Side-chain replacements in a nanobody against a methylated-DNA–protein-cysteine methyltransferase

The target, methylated-DNA–protein-cysteine methyltransferase from Baetidae (possibly a single domain of it): MKKCANKLSQIVVTSPIGNILVEFCTFGLHSVNQDPEINDRNFQPDFRRKVEILDTSSSLKSNQHALNCVHWLDTYFHNSNALTGVSEQQLFCTIEQTTDAPFYDKVYVALLKVPFGKTVSYKELATLAGSPKATRAAGSAMANNPFQLMVPCHRVLPSPSTSGKQRVGNYSSGKKVSVKEWLLVHEGHGLKNGHLV

The starting nanobody, numbered sequentially along the chain: QVQLVESGGGLVRPGGSLRLSCAASGSDFDRYFFGWYRQAPGKQRELVARIYPSGLTKYADSVKGRFTISRDNAKNAVYLQMNSLKPEDTAVYYCNARGFNPRGGDYWGQGTQVTVSS

Structure prediction before any mutation:
């Protein structure tokens, strides 16, 4: 990740999966994450919940990075057909997108290319990131992902079993599996007993 | 990194009031959101109140209208004003600080005891 010492701003955004905490500088986003209090025991999604800023600061409500983030989130939840042609790469400050970027950044850039409604295994993701043998490191990159949804780690699944069954797998160290399941169903997948159908 | 020290707990009769304080030391107080949590004997820790850098607040249903969270960025302090206290409010109260980036840390104080009893 690129080190950035610029002053950071924060907003809280409503969404179908609860509040989203957003942090950014004058160059772009530094983090986008669901409220850390949300877990499998209390997750209550509501598809009809609007995507809007709860922050009372008028200057932040007109900030272009805040508006671009809100627009992307609203599109993801409520107008997913319009996601084509949106470049998430222009939203980020801290992701290095050069050919000599650190491995985690290569994993995030590779994952940005996995579209809405598609999935990859951890092994496939390591290959897409340029290091086919680095499956564990790709998993570590997912655990450290600072950009929930935009860097779509919910689309990364364990390899299918020998019977061909596709498990959904963990999310946020196993604490938010129901969130991952909801996101996959939102993206058009069927779900039965922790497996895609 | 942030260090948190709670104070202001004690014994109070039902219907009384207490004000808890959380002194924060370290850098970047302004970037954190803060919460008060409580844990009664034999129960899980629960969120009581939360305050964001913008001043936005959130409360547990059981304390709405009785408790008020506030922050003072100049003093690096967070407060919980507790009014109309009930025996059910008896617990250890913890101050918590979190960054908007989950990798930025999750900090807890040592706790302060609040006992509401005749």
């Amino acid at each position: 990740m690129k080190k950035c010492a610029n002053k950071l701003s924060q907003i809280v955004v409503t969404s179908p999966i609860g509040n989203i905490l957003v942090e950014f500088c004058t160059f772009g986003l530094h983090s986008v994450n669901q409220d850390p209090e949300i877990n499998d025991r209390n997750f209550q999604p509501d598809f009809r919940r609007k995507v809007e800023i709860l922050d009372t600061s008028s200057s932040l409500k007109s900030n272009q990075h805040a508006l671009n983030c809100v627009h992307w989130l609203d599109t993801y939840f409520h107008n997913s057909n319009a996601l084509t042609g949106v470049s998430e790469q222009q939203l980020f400050c801290t992701i290095e997108q050069t050919t000599d970027a650190p491995f985690y950044d290569k994993v995030y850039v590779a994952l940005l290319k996995v579209p809405f409604g598609k999935t990859v295994s951890y092994k496939e993701l390591a290959t897409l990131a340029g290091s086919p043998k680095a499956t564990r490191a790709a998993g570590s990159a997912m655990a450290n992902n600072p950009f929930q949804l935009m860097v779509p780690c919910h689309r990364v699944l364990p390899s299918p079993s020998t019977s061909g069954k596709q498990r959904v797998g963990n999310y946020s160290s196993g604490k938010k599996v129901s969130v991952k399941e909801w996101l996959l169903v939102h993206e058009g997948h069927g779900l039965k007993n922790g497996h895609l159908v | 990194q942030v260090q948190l020290v709670e104070s202001g707990g004690g014994l109070v009769r039902p219907g009384g009031s207490l004000r808890l304080s959380c002194a924060a030391s370290g850098s970047d107080f302004d970037r954190y959101f803060f919460g008060w949590y409580r844990q009664a004997p034999g129960k899980q820790r629960e969120l009581v109140a939360r305050i964001y850098p913008s001043g936005l607040t959130k409360y547990a249903d059981s304390v709405k209208g009785r408790f008020t969270i506030s922050r003072d960025n100049a003093k690096n302090a967070v407060y919980l004003q507790m009014n109309s206290l009930k025996p059910e409010d008896t617990a250890v109260y913890y101050c918590n600080a979190r960054g908007f980036n989950p990798r930025g840390g999750d900090y807890w104080g040592q706790g302060t005891q609040v006992t509401v009893s005749s």

All structures and binding effects described here were predicted by computation, and none is an experimental finding.

The first round gave the binder tyrosine in place of Pro53 in CDR2 and tryptophan in place of Phe100 in CDR3. The proline only grazed target Gln10, whereas the phenylalanine lay against target Gln10, Val12, Leu21, Val22 and Glu23. Predicted affinity fell sharply, and the starting design remained the parent. The variant could not be placed on the target with confidence. Both replacements added bulk, so crowding was plausible, but neither could be blamed individually.

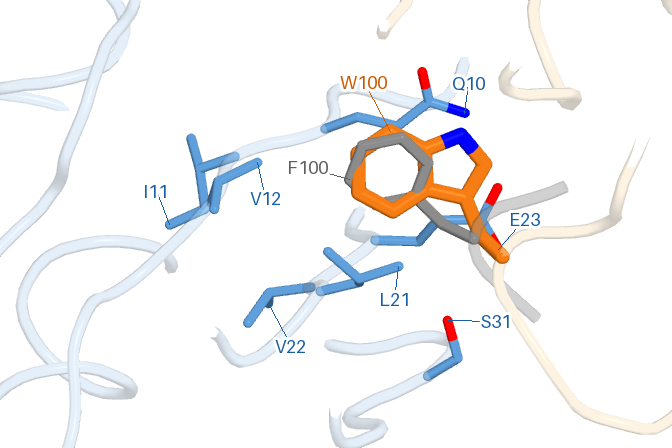
Tryptophan in place of binder Phe100 near target Gln10, Val12, Leu21 and Glu23, with the old side chain gray, the new one orange and target residues blue. In every panel, a dashed line is a polar contact in that particular model; the text follows the consensus of the predictions, so the two can differ.

The second round put glutamate in place of Asn101, a CDR3 residue that rested on target Ser31. This brought a large fall in predicted affinity. The glutamate still touched Ser31, but its carboxylate came close to that of target Glu23. The longer side chain had probably carried a negative charge far enough to be repelled.

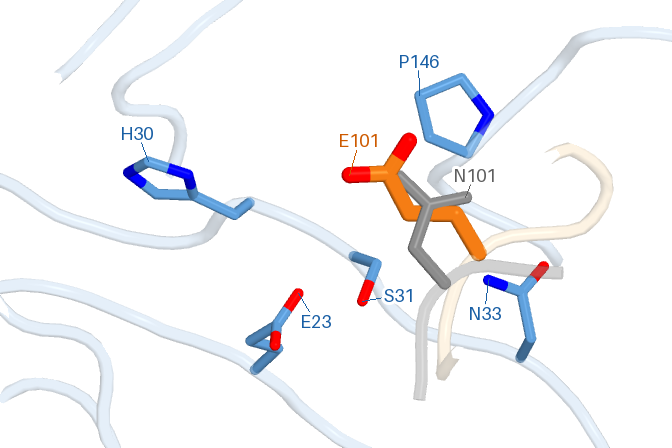
Glutamate in place of binder Asn101, with target Glu23, His30 and Ser31.

Threonine was then tried in place of the same Asn101, the binder's contact with target Ser31. Predicted affinity again fell far below the parent's, and no reliable binding mode emerged. Threonine is uncharged, so repulsion could not be the explanation. Its branch next to the backbone may have suited the loop poorly.

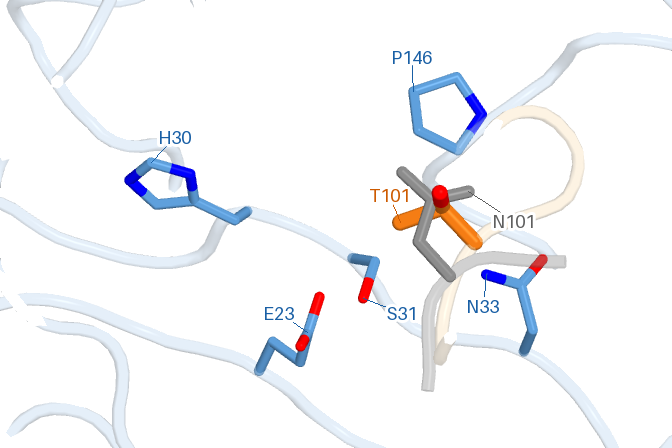
Threonine in place of binder Asn101, beside target Glu23, Ser31 and Asn33.

Round four introduced arginine in place of binder Phe100, whose ring covered the target's strand surface around Val12 and Leu21. The fall in predicted affinity was steep, and the orientation of the binder became uncertain. Although target Glu23 offered a possible charge partner, a flexible, charged chain was presumably a poor substitute for a flat hydrophobic ring on this patch.

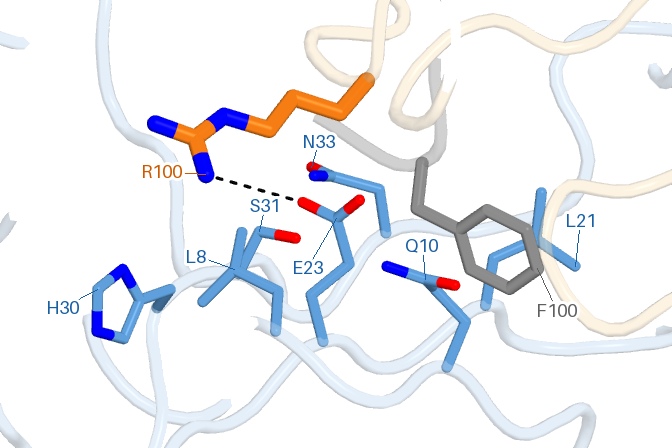
Arginine in place of binder Phe100, with target Gln10, Leu21 and Glu23.

Round five combined glutamine in place of Arg98 with leucine in place of Gly104, both in CDR3. The arginine leaned on target Pro36 and formed a salt bridge with target Glu37, while the glycine had no lasting contact. Predicted affinity was essentially unchanged, and the parent was retained. Gln98 kept the Pro36 contact and hydrogen-bonded to Glu37, and Leu104 found no steady partner. Unless the replacements offset each other, the salt bridge was dispensable.

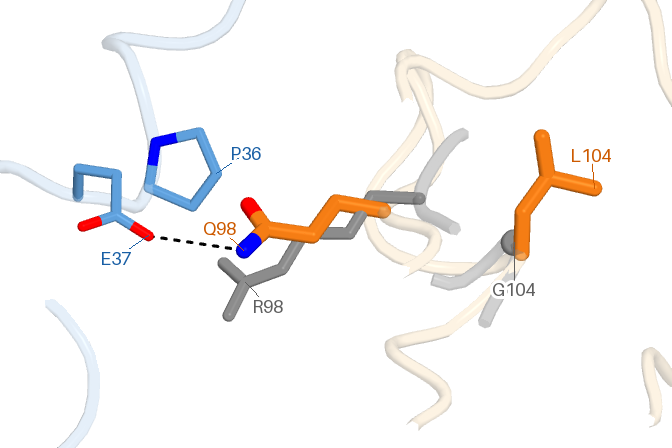
Glutamine in place of binder Arg98 and leucine in place of Gly104, with target Pro36 and Glu37.

In round six the binder received threonine in place of Ser54 in CDR2 and lysine in place of Arg103 in CDR3. The serine brushed target Asp55 and Thr56, and the arginine lay against target Asn144. Predicted affinity fell. Thr54 now packed against target Gln10, and Lys103 stayed on Asn144. Elsewhere, binder Tyr52 gained a hydrogen bond to target Asp35, while binder Asn101 left target Ser31. The interface seemed to have shifted unfavorably, though which replacement caused this was unclear.

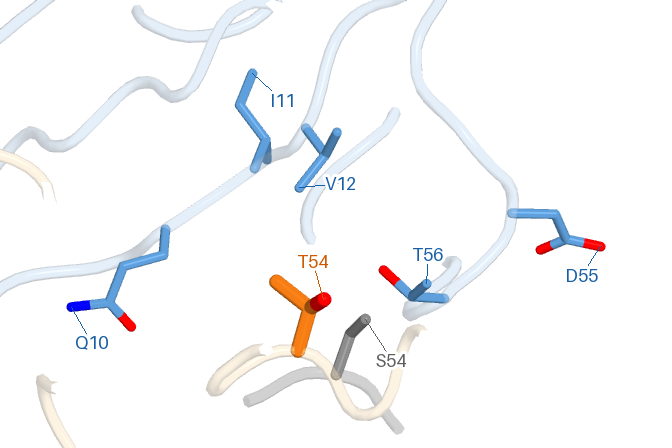
Threonine in place of binder Ser54, near target Gln10, Asp55 and Thr56.

Round seven tested isoleucine in place of binder Pro53, which made only glancing contact with target Gln10. The result was a fall in predicted affinity. Isoleucine pressed more fully against Gln10, so additional contact was not enough. A bulky, branched hydrocarbon may have been a poor neighbor for that polar amide.

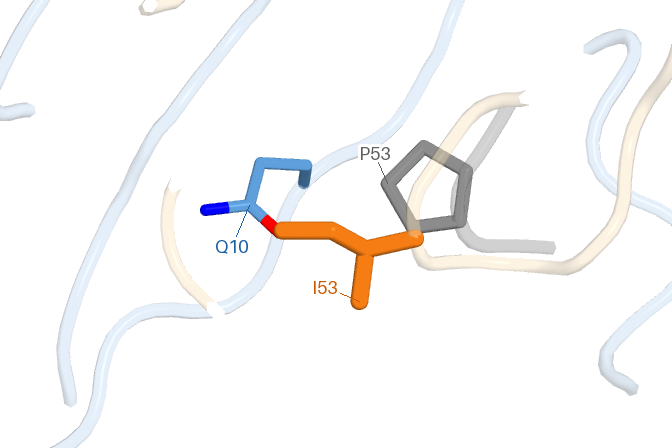
Isoleucine in place of binder Pro53, next to target Gln10.

Round eight paired glutamine in place of Arg31 in CDR1 with aspartate in place of Lys58 in CDR2. The arginine touched target Leu8 and formed a salt bridge with target Glu23, and the lysine just reached target Asp35. Predicted affinity rose, and this variant became the parent. Gln31 exchanged the old contacts for a hydrogen bond to target Gln10, Asp58 had no persistent contact, and binder Arg50 stopped packing against target Glu37. Pairing amides may have been worth more than an exposed salt bridge, but the gain could not be assigned to either replacement alone.

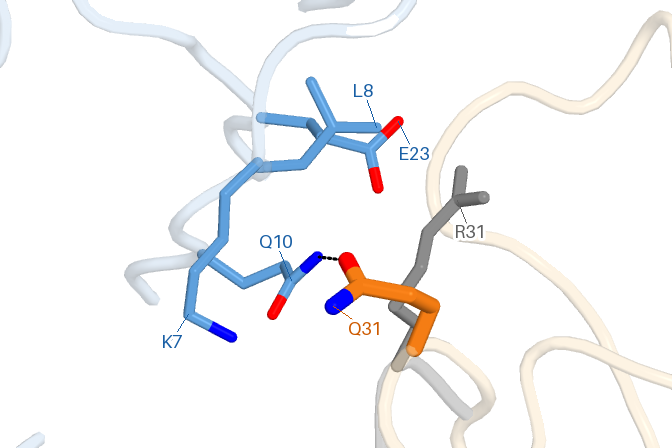
Glutamine in place of binder Arg31, with target Leu8, Gln10 and Glu23.

On this parent, round nine placed serine in place of binder Pro53, at the fringe of target Gln10. Predicted affinity held about level, and the serine was not carried forward. It hydrogen-bonded to Gln10, and binder Gln31 added a backbone hydrogen bond to the same residue. Such bonds may merely have replaced bonds to water. Taken with the isoleucine result, this suggested that position 53 tolerated a small side chain better than a bulky one.

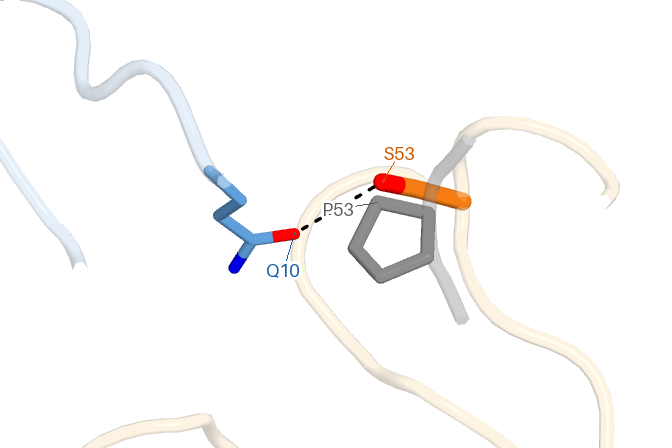
Serine in place of binder Pro53, next to target Gln10.

Round ten brought lysine in place of binder Gln31, which hydrogen-bonded to target Gln10, and leucine in place of Arg50, the CDR2 residue salt-bridged to target Asp35. Predicted affinity fell a long way, and no dependable complex was obtained. Leucine cannot pair with a carboxylate, and lysine lacks glutamine's amide, so either change or both might have been responsible.

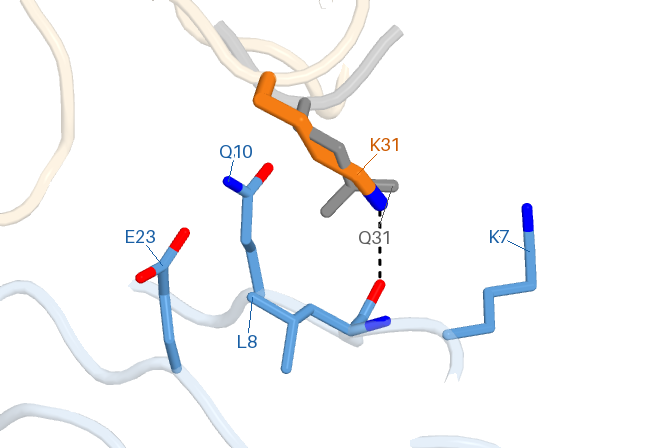
Lysine in place of binder Gln31, near target Leu8, Gln10 and Glu23.

Leucine in place of Tyr52 followed in round eleven. This CDR2 ring sat on target Val12 and Leu21. Without it, predicted affinity fell heavily. The leucine scarcely reached Val12, and binder Phe100 lost its own contact with that residue. Binder Asp58 came close to the like-charged target Asp35, and a backbone hydrogen bond from binder Gln31 to target Gln10 did not compensate. The ring had apparently both filled this patch and helped to seat its neighbors.

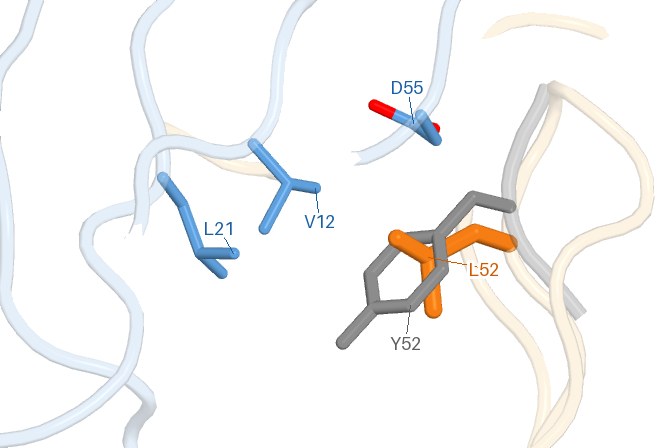
Leucine in place of binder Tyr52, with target Val12, Leu21 and Asp55.

Round twelve put histidine in place of binder Leu56 and glutamate in place of binder Phe100. The leucine, in CDR2, lay on target Val12 and Leu54, and the phenylalanine spanned the adjoining strand surface. Predicted affinity fell greatly, with no trustworthy placement of the binder. Both replacements brought polar groups to hydrophobic contacts, and the glutamate might also have been repelled by target Glu23.

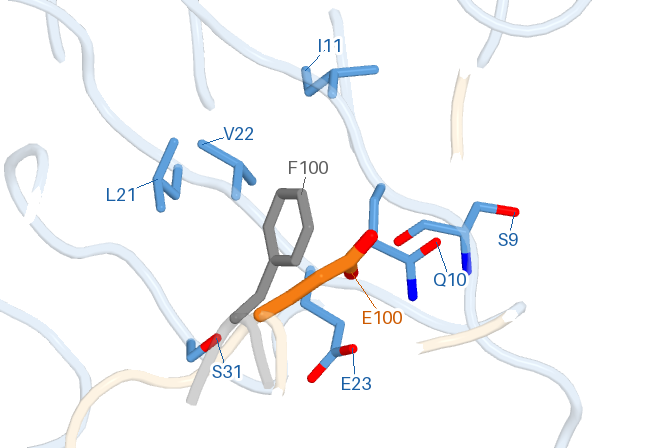
Glutamate in place of binder Phe100, laid onto the parent's pose, with target Gln10, Leu21 and Glu23.

Round thirteen tried isoleucine in place of binder Leu56 and histidine in place of binder Phe100, whose original side chains both touched target Val12. Once more the fall in predicted affinity was large and the binding mode unresolved. Histidine is a smaller, more polar ring, and isoleucine branches differently from leucine. Either could have spoiled a close fit, and their effects were not separated.

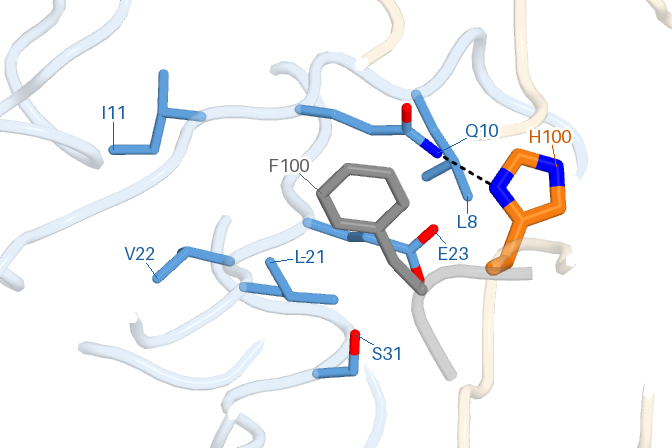
Histidine in place of binder Phe100, near target Gln10, Leu21 and Glu23.

In round fourteen, tyrosine in place of binder Arg50 accompanied asparagine in place of binder Phe100. The former had paired with target Asp35, and the latter had covered target Val12, Leu21 and their neighbors. Predicted affinity fell severely, and the complex could not be modelled convincingly. A charge pair and a broad nonpolar contact had been removed together, either of which might have mattered.

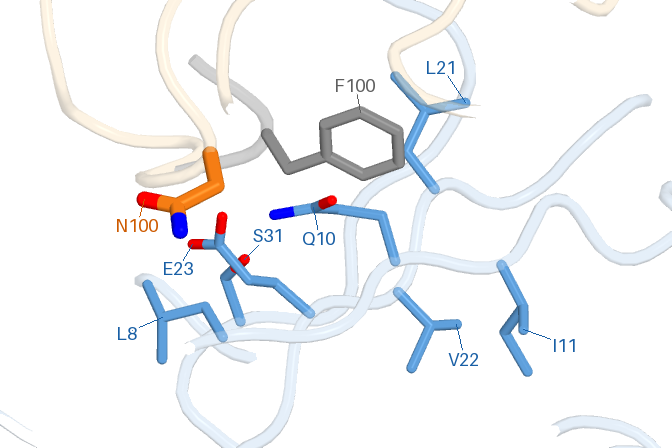
Asparagine in place of binder Phe100, laid onto the parent's pose, with target Gln10, Leu21 and Glu23.

Round fifteen examined tyrosine in place of binder Leu56, which bridged target Val12 and Leu54. A large fall in predicted affinity resulted. The tyrosine kept target Leu54 but lost Val12, and binder Ser54 lost a hydrogen bond to target Asp55. The rigid ring probably could not settle where leucine had, and disturbed the surrounding loop.

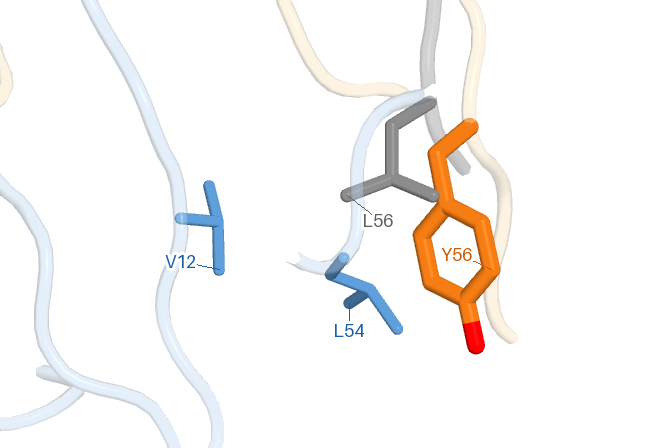
Tyrosine in place of binder Leu56, with target Val12 and Leu54.

Round sixteen used leucine in place of Gly99, a CDR3 residue with no stable contact to the target. Predicted affinity rose, making this the new parent. Leu99 made no stable contact either, so the contacts did not explain the gain. Replacing a flexible glycine may have steadied the loop immediately before binder Phe100.

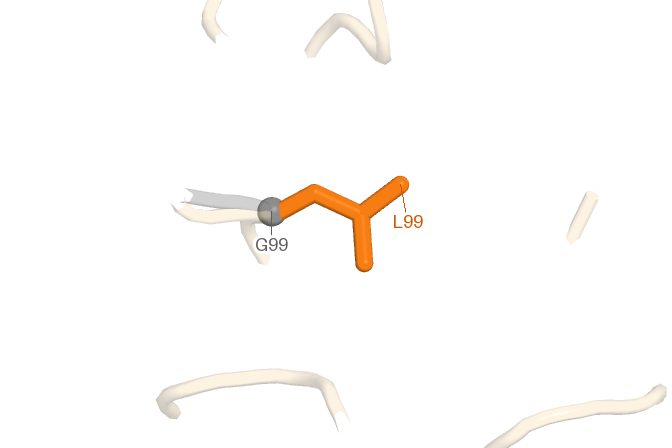
Leucine in place of binder Gly99, with no target residue close enough to be drawn.

Round seventeen combined lysine in place of binder Arg98 with aspartate in place of binder Asn101. The arginine touched target Pro36 and paired with target Glu37, and the asparagine rested on target Ser31. There was a rise in predicted affinity, and both replacements were kept. Lys98 retained Pro36 without the salt bridge, and Asp101 stayed on Ser31, so no new contact accounted for the improvement. Aspartate closely matches asparagine in shape and, being shorter than glutamate, may have kept its charge clear of target Glu23.

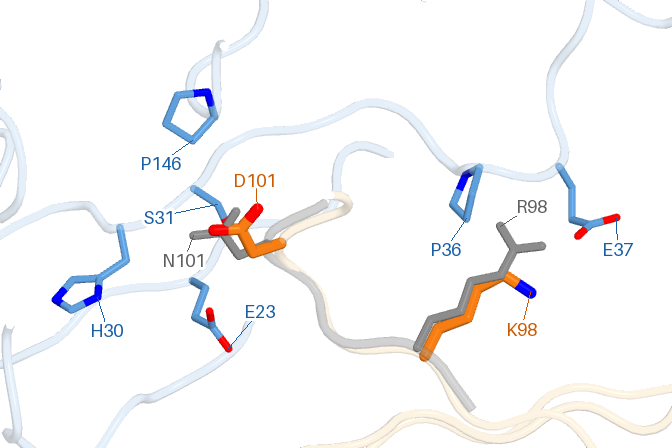
Aspartate in place of binder Asn101 and lysine in place of Arg98, with target Glu23, Ser31, Pro36 and Glu37.

That variant was the best overall, carrying Gln31, Asp58, Lys98, Leu99 and Asp101. Its interface was modelled with confidence, and its predicted affinity stood far above that of the starting design.

Its sequence was: QVQLVESGGGLVRPGGSLRLSCAASGSDFDQYFFGWYRQAPGKQRELVARIYPSGLTDYADSVKGRFTISRDNAKNAVYLQMNSLKPEDTAVYYCNAKLFDPRGGDYWGQGTQVTVSS

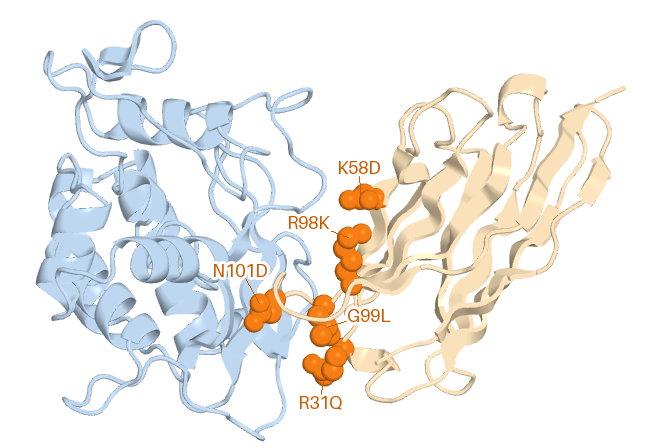
The whole final complex, with the target pale blue, the binder pale orange and side chains that differ from the start as orange spheres.

Above all, the predictions favored close hydrophobic cover of target Val12, Leu21 and Leu54, provided by binder Phe100, Tyr52 and Leu56. Every variant that changed one of these fared much worse, and each position also suffered when changed alone. Binder Phe33, never varied, extended this cover across target Leu21 and Pro36.

Around that core, the favored design placed binder Gln31 against target Gln10, Ser54 against target Asp55, Arg50 against target Asp35 and framework Tyr37 against target Glu37, although none of these polar pairings was tested in isolation. In CDR3 the predictions favored leucine over glycine at 99 and a short, asparagine-shaped side chain at 101, while position 98 kept its contact with target Pro36 without needing a salt bridge. They argued against bulk at binder position 53, threonine at 101, a long acidic side chain reaching toward target Glu23, and any loosening of the fit over the hydrophobic patch.